Side-chain replacements in a minibinder against A2475_17485

The target is the bacterial probable transcriptional regulatory protein A2475_17485.

Target sequence: MSGHSKWANIKHKKAAKDAKRGKTFTRIAKELTISAREGGGDADSNPRLRLAVQNAKAVNMPNENIKRAIQKGTGEIEGVHYEEITYEGFGPCGGAVMIEVITDNRNRTLSELRVLINKLGGNLGEANSVAWNFDRKGVITVKTAGRSEDDLLELVLDSGADDLEYDKEASRIICAIESLTTSSKFFEGKKVEITDRKLEYLPRTSVNIRNVNDAKRVIKFLDSFEEYEDIQNLFSNYDIDDAALEQAEKE

Starting binder sequence: MSEFERRVEEVLEHNRAKARENLGEENARMAFEIADIVADAARAGEKVRVEYNDDGSLKVYRSGEPEPYIFENVTPQLALFARLMVYRASKLQ

Backbone model:
């Protein structure tokens, strides 16, 4: 059982309602630019770009902003040179984190990340210090739409996907990276509504957090990283008990 | 044969058919063993739970027994199938 998936589901619902759209637009714009730089500006022939465009439209990014971000990536207009970097680190209570960054200034980002993580009770690690504990997977989020866990499990098995994290409202289907497109088409063909598609680092082992005070420290740690615009994604191996999570959210 | 026993047999045969269809021959054999454990537990009125570990092992616990059955080198698909079998068995009660 994984409290990690419940925390991720709560965070997903909360982000959809939060007033953090400005930072979301910046992160999506960076992804559009990098995807277009690497694979070209035609979403039909560039799977990474197609996914980025879908995500941009889901948050109502203006079409002009999408076009401009793509043009920066293709070189049609002048843009900032972005680098993709994955940092590894440790958080409070013995947890591990994977930090995906897109930045125009690697030295600034590293300095700021080191200060931030140290302030929050963690530290940056060396390459491969925590990566061994994570698997890179495709994650398809779907509306459960009243389907039972049995119904979804059977669909997931028939699709060739690896796992299901069931929730009454929004369920997560876990698959190999190379299966993300094929599995997505399978669920679309079964009239299952897909709300999100992404690549995630999923932990092999977890650190259980049962103490409310520890849960508060972990939540503060994770939330503080979400406010840093150079970070595209943050993944961790924390597994917070439902009772501790619920109580810590009340503060 | 009682109605309960008939339903258990129906679930067992369904699980075996799906295992042959979805898992390939090697994994289907392990799935048959797990299906038999789940069916035996259902006949005994026991609950079953499964635990899939990072080392690729799958532990199957029957509530009436102190030690789990341990399967090694279990693929994610087989672990998912085991979870489905346990879920289906839970609906027989």
């Amino acid at each position: 059982m994984s409290g990690h998936s419940k925390w991720a589901n709560i965070k997903h619902k909360k982000a959809a309602k939060d007033a953090k759209r400005g930072k979301t637009f910046t992160r999506i714009a960076k992804e559009l630019t990098i995807s277009a730089r690497e694979g070209g500006g035609d979403a039909d022939s560039n799977p990474r770009l197609r996914l980025a465009v879908q995500n941009a439209k889901a948050v109502n990014m203006p079409n002009e902003n999408i076009k401009r971000a793509i043009q920066k990536g293709t070189g049609e207009i002048e843009g900032v040179h972005y680098e993709e970097i994955t940092y590894e680190g440790f958080g409070p209570c013995g947890g591990a984190v994977m930090i995906e960054v897109i930045t125009d200034n690697r030295n600034r980002t590293l300095s700021e990340l080191r200060v931030l993580i140290n302030k929050l009770g963690g530290n940056l690690g060396e390459a491969n210090s925590v990566a061994w504990n994570f698997d890179r997977k495709g994650v398809i989020t779907v509306k459960t739409a009243g389907r039972s866990e049995d119904d979804l499990l059977e669909l997931v098995l028939d699709s060739g996907a690896d796992d299901l994290e069931y929730d009454k409202e929004a369920s997560r289907i876990i698959c190999a990276i190379e299966s993300l497109t094929t599995s997505s088409k399978f669920f679309e063909g079964k009239k299952v509504e897909i709300t999100d598609r992404k690549l995630e680092y999923l932990p092999r082992t977890s650190v259980n957090i049962r103490n409310v005070n520890d849960a508060k420290r972990v939540i503060k740690f994770l939330d503080s990283f979400e406010e840093y615009e150079d970070i595209q994604n943050l993944f961790s191996n924390y597994d917070i008990d439902d009772a501790a999570l619920e109580q810590a959210e009340k503060e | 044969m009682s109605e309960f026993e008939r339903r258990v047999e129906e679930v067992l045969e369904h699980n075996r058919a799906k295992a042959r269809e979805n898992l390939g021959e090697e994994n289907a054999r392990m799935a048959f063993e797990i299906a038999d454990i789940v069916a035996d537990a259902a006949r005994a009125g026991e609950k079953v739970r499964v635990e899939y570990n990072d080392d690729g092992s799958l532990k199957v616990y029957r509530s009436g027994e102190p030690e789990p059955y341990i399967f090694e080198n279990v693929t994610p698909q087989l672990a998912l199938f085991a979870r489905l079998m346990v879920y289906r068995a839970s609906k027989l009660q």

Nothing here rests on measurement; every structure and every effect on binding is a prediction.

1. The first candidate carries L80→V in helix 3 of the binder, and it scores far above the starting design. With leucine here, the binder has no reliably modelled position on the target. With valine it settles into place, and V80 rests against V156 and L157 on a target helix. A likely reading is that this hydrophobic patch has room for a short, branched side chain but not for the longer leucine. This candidate becomes the baseline, the design on which further replacements are made and against which they are judged.

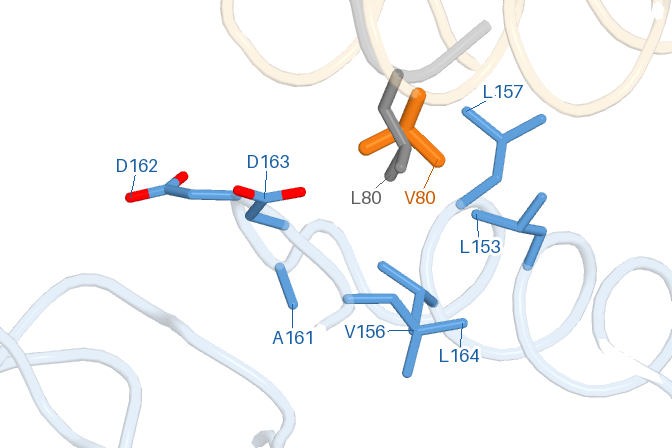
L80→V beside target L153, V156 and L157, with the old side chain in gray, the new one in orange and target residues in blue. Here and below, any dashes link polar atoms that lie close in one sampled model; some don't hold up in repeat predictions, and the text doesn't count them.

2. Q77→R, also in helix 3, is predicted to diminish binding sharply. In the baseline, binder Q77 forms hydrogen bonds with the backbone of target loop residues G160 and A161, and with target D162. With arginine, the complex can no longer be modelled with confidence. A positive charge might seem suited to a nearby aspartate, but arginine is longer than glutamine and cannot accept hydrogen bonds as an amide does, so it probably fits the loop poorly. Q77 stays.

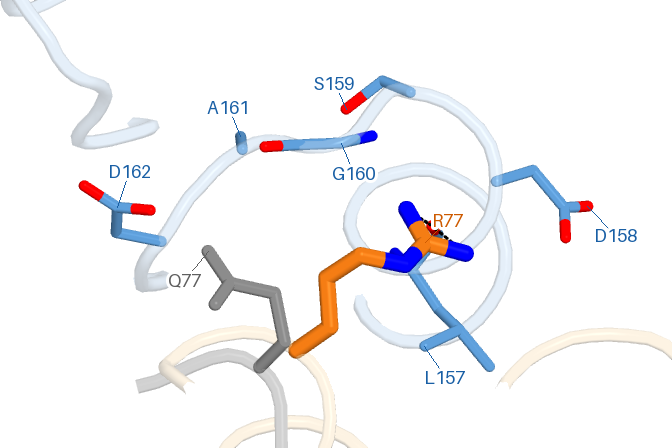
Q77→R with target G160, A161 and D162.

3. The pair D54→A + Q77→M scores far below the baseline. Before the change, binder loop residue D54 lies against target R204, while Q77 makes its hydrogen bonds to the target. Afterwards the binder's placement is uncertain. Methionine has no amide with which to make those bonds, which makes it a plausible cause, but this candidate cannot separate the two replacements. Neither is kept.

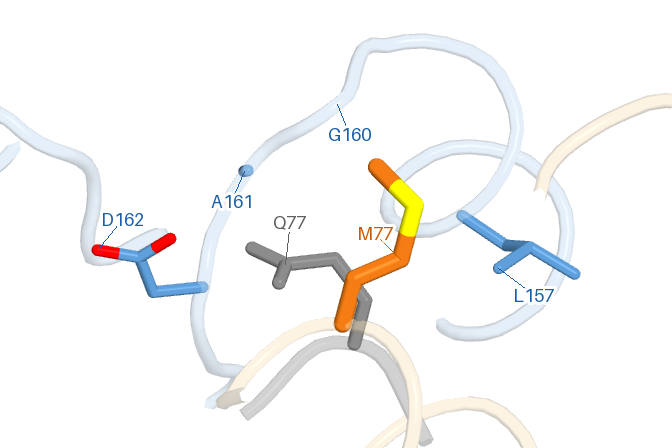
The Q77→M replacement near target L157, G160, A161 and D162.

4. K91→D, toward the end of helix 3, is expected to reduce affinity. Binder K91 forms a salt bridge with target D150, and the replacement puts a negative charge close to that same carboxylate. Trading attraction for repulsion is the simplest explanation, and the baseline keeps its lysine.

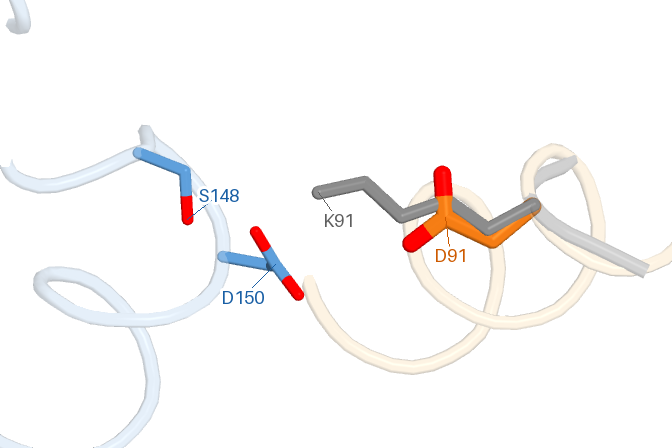
K91→D alongside target S148 and D150.

5. With K18→L in helix 1, the candidate scores below the baseline. Binder K18 lies against target E154 and forms salt bridges with both E154 and D158. Leucine still touches E154 and also reaches target L157, but it cannot pair with a charge. Elsewhere, binder R88 comes into contact with target D150, while binder K91 loses its salt bridge to that residue. The added packing apparently does not repay the lost ion pairs, so K18 is retained.

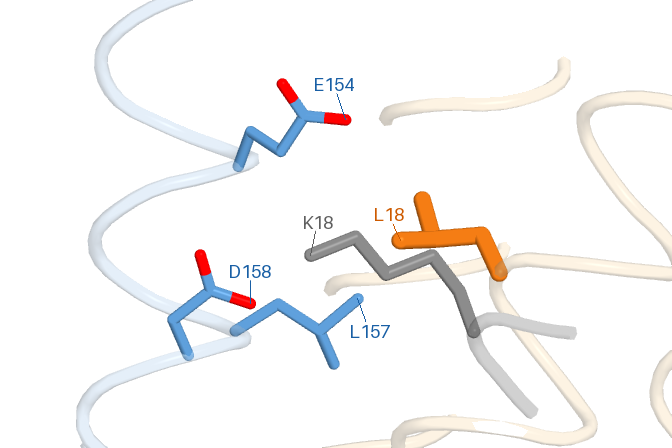
K18→L with target E154, L157 and D158.

6. Y87→R, in helix 3, is predicted to boost binding. The tyrosine only rests against target D150, whereas arginine contacts both E149 and D150 and forms a salt bridge with each. A long, positively charged side chain plausibly suits this acidic end of the target helix better than a bulky aromatic ring does. R87 joins V80 in the baseline.

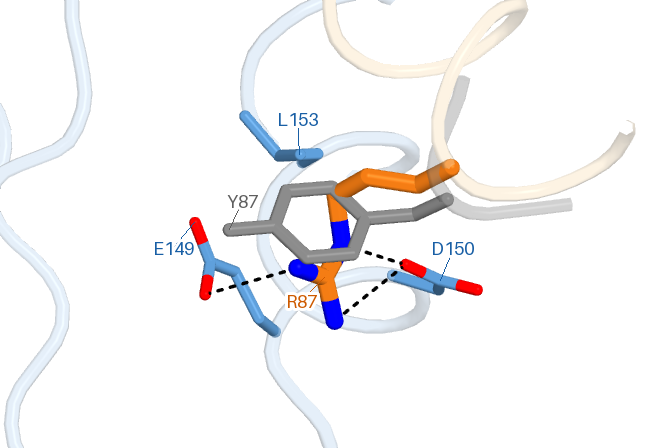
Y87→R beside target E149, D150 and L153.

7. The helix 3 replacement P76→N is expected to reduce affinity. Binder P76 sits against target D162, and asparagine preserves that contact and adds a hydrogen bond. Its neighbour Q77, however, loses its hydrogen bonds to target G160, A161 and D162. Proline restricts the backbone and may help hold this part of the helix in position, so the local gain seems to come at a greater cost next door. The proline remains.

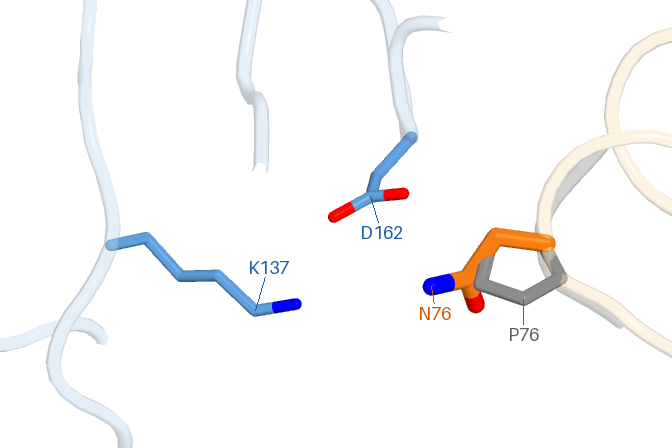
P76→N near target K137 and D162.

8. R83→K, in the middle of helix 3, scores far below the baseline. Binder R83 forms salt bridges with target E149 and D163, lies against L153 and donates a hydrogen bond to the backbone of L164. Lysine retains only the L153 contact. Since the charge is unchanged, the difference probably lies in arginine's reach and its broad guanidinium group, which can engage several partners at once. The replacement is set aside.

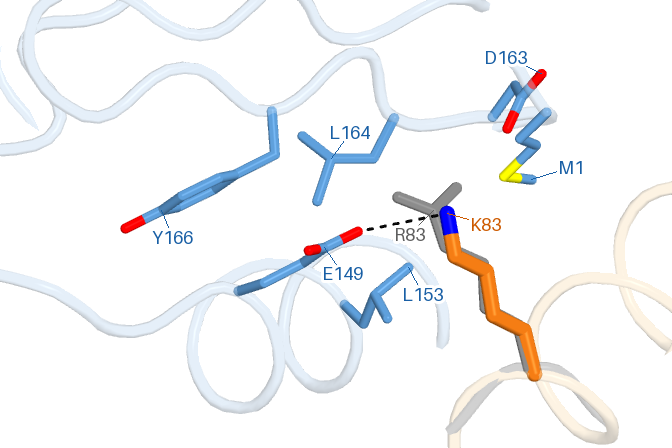
R83→K among target E149, L153, D163 and L164.

9. V80→A is predicted to diminish binding greatly. Binder V80 fits against target V156 and L157, and with alanine no dependable arrangement of the complex emerges. Together with the first candidate, this suggests a narrow size requirement: leucine seems too long for the site, and alanine too small to fill it. Valine is carried forward.

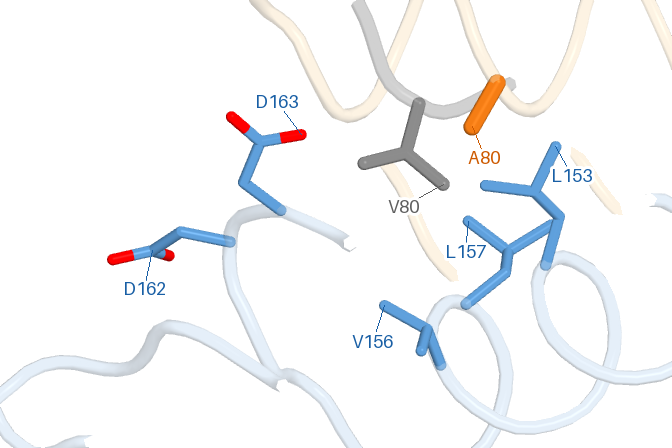
V80→A with target L153, V156 and L157.

10. Made alone, Q77→M is expected to reduce affinity severely. The baseline glutamine touches target G160 and forms hydrogen bonds with G160, A161 and D162, while the methionine candidate cannot be placed on the target with any certainty. This replacement is therefore enough to produce a drop like that of candidate 3. Methionine is similar to glutamine in size, which points to the amide as the feature that matters. The baseline is unchanged.

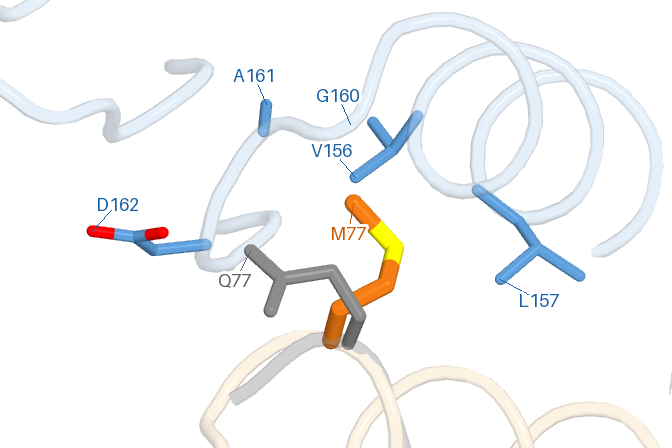
Q77→M laid onto the earlier design's pose, near target G160, A161 and D162.

11. The loop replacement D54→T scores about level with the baseline. Threonine lies against target R204 just as aspartate does. The negative charge at binder position 54 thus appears to contribute little, even beside an arginine. The baseline continues with D54.

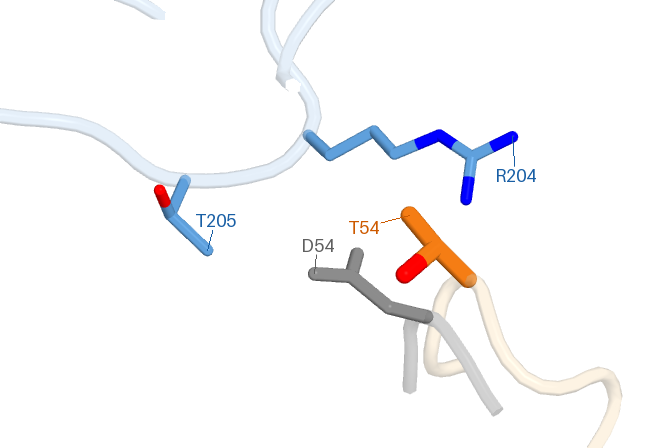
D54→T next to target R204 and T205.

12. Together, D54→P + R87→I are expected to enhance affinity. Proline maintains the loop's contact with target R204. Isoleucine still lies against target E149 and D150 but gives up the salt bridges, while neighbouring binder R88 now contacts D150 and pairs with the charges of target D150 and D151. Proline may stiffen the loop, and R88 may take over the electrostatic role of R87, but the gain cannot be assigned to either replacement alone. Both enter the baseline.

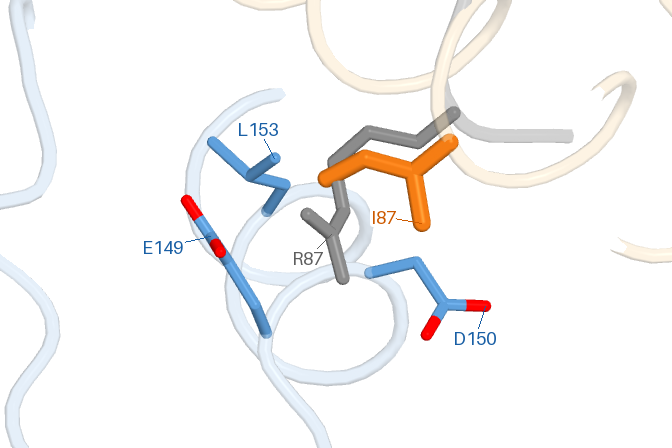
The R87→I replacement beside target E149, D150 and L153.

13. N22→H + A42→V leaves predicted binding essentially unchanged. In helix 1, binder N22 touches target L157, and histidine keeps this contact while also reaching target D158 and forming a hydrogen bond with it. Binder position 42, in helix 2, makes no lasting contact with the target as either residue. The contacts do not explain why the added bond brings no net benefit. Neither replacement is adopted.

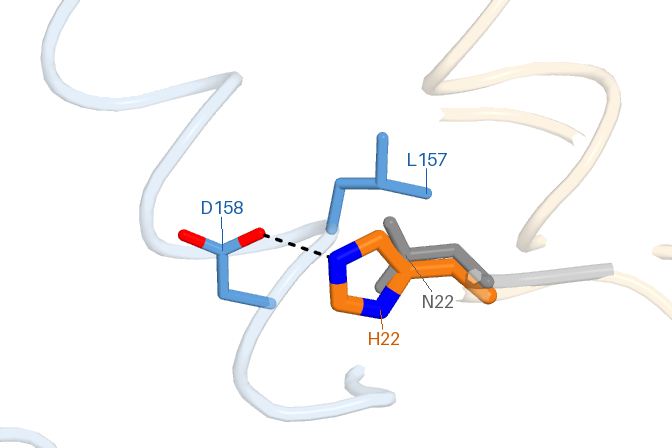
The N22→H replacement with target L157 and D158.

14. The candidate with R83→A scores far below the baseline. Alanine removes the side chain that links the binder to target E149, L153, D163 and L164, and the complex no longer has a well-defined predicted arrangement. This agrees with the lysine result and suggests that R83 is an anchor of the interface. The arginine stays.

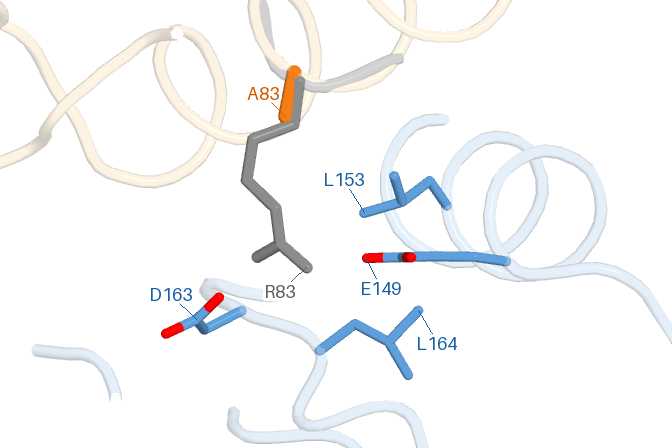
R83→A laid onto the earlier design's pose, among target E149, L153, D163 and L164.

15. R88→Y, in helix 3, is predicted to diminish binding strongly. In the current baseline, binder R88 rests against target D150 and forms salt bridges with D150, D151 and E154. Tyrosine keeps the D150 contact and offers a hydrogen bond to E154, but it carries no charge. Binder K18 also loses its salt bridge to target E154, and binder L84 its contact with target L153. The ring seems both to match this acidic cluster poorly and to disturb nearby contacts, and R88 is kept.

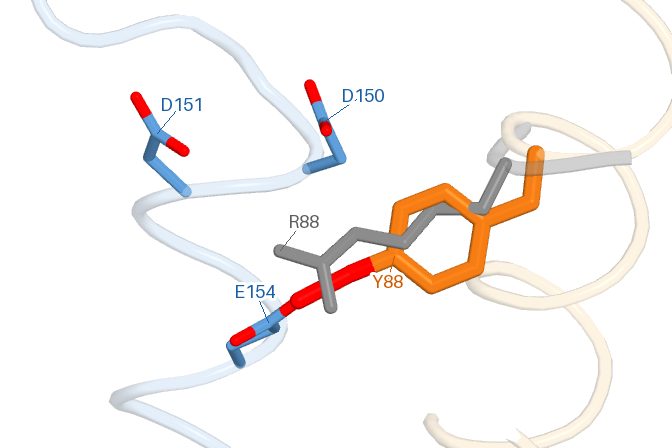
R88→Y facing target D150, D151 and E154.

16. With P76→K, the design scores far below the baseline. Lysine touches target D162, as proline does, but forms no salt bridge with it, and binder V80 loses contact with target L157. As with asparagine, replacing this proline costs a contact elsewhere on helix 3, which supports the idea that its rigid ring helps position the helix. P76 is retained.

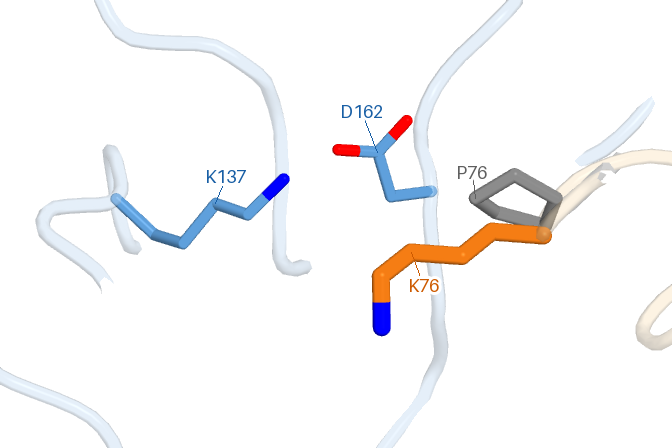
P76→K alongside target K137 and D162.

17. Q77→Y is expected to reduce affinity greatly. Tyrosine leans on target L157 and makes none of glutamine's hydrogen bonds to G160, A161 and D162. In helix 1, binder K18 no longer packs against target E154, and binder N22 loses touch with L157. The large ring probably shifts the binder as well as failing to stand in for the amide. The baseline keeps Q77.

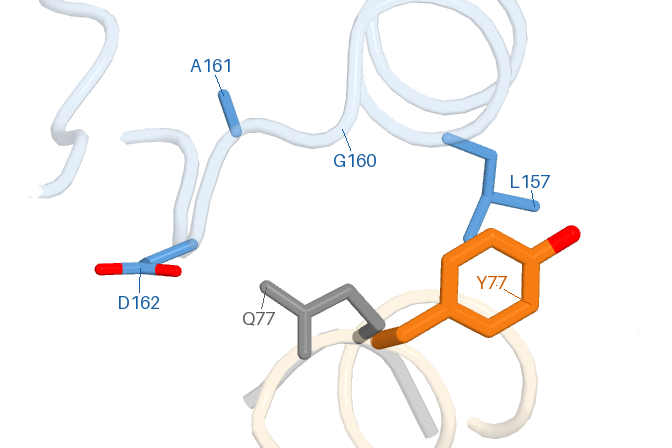
Q77→Y near target L157, G160, A161 and D162.

The best design overall is candidate 12, which differs from the start by D54→P + L80→V + Y87→I. It scores far above the starting design, and its interface is predicted with confidence.

Final binder sequence: MSEFERRVEEVLEHNRAKARENLGEENARMAFEIADIVADAARAGEKVRVEYNPDGSLKVYRSGEPEPYIFENVTPQLAVFARLMVIRASKLQ

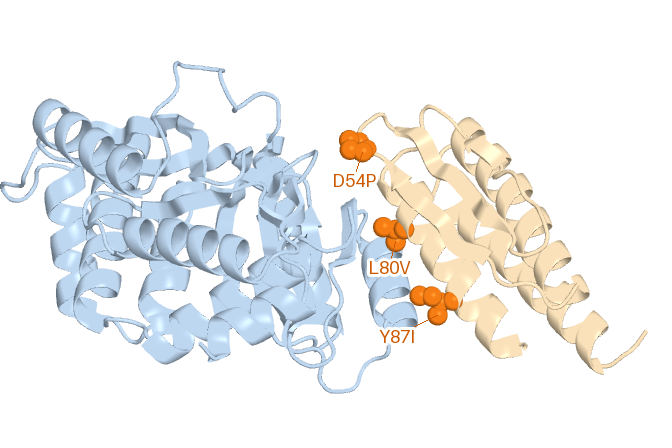
The whole final complex, with the target in pale blue, the binder in pale orange and the side chains that differ from the start as orange spheres.

Against this target, the predictions favor a binder that covers the small hydrophobic patch of target L153, V156 and L157 and meets the surrounding acidic residues with well-placed polar and positive side chains. Binder helix 3 carries most of the interface. Position 80 calls for the intermediate size of valine, with binder F81, L84 and N22 also touching the patch. Position 77 calls for glutamine, whose amide bonds to the target loop, and position 76 for proline. Position 83 needs arginine, which spans target E149 and D163 and reaches the backbone of L164.

Around this core, the predictions favor positive charges at binder K18, R88 and K91, facing target D150, D151, E154 and D158. Binder positions 54 and 87 are more tolerant: threonine serves as well as aspartate at 54, arginine scores above tyrosine at 87, and P54 with I87 is the best pairing tried. The changes to avoid are leucine or alanine at 80, loss of the amide at 77 or the proline at 76, even a conservative lysine at 83, an acidic residue at 91, and the exchange of the salt bridges at 18 or 88 for uncharged contacts.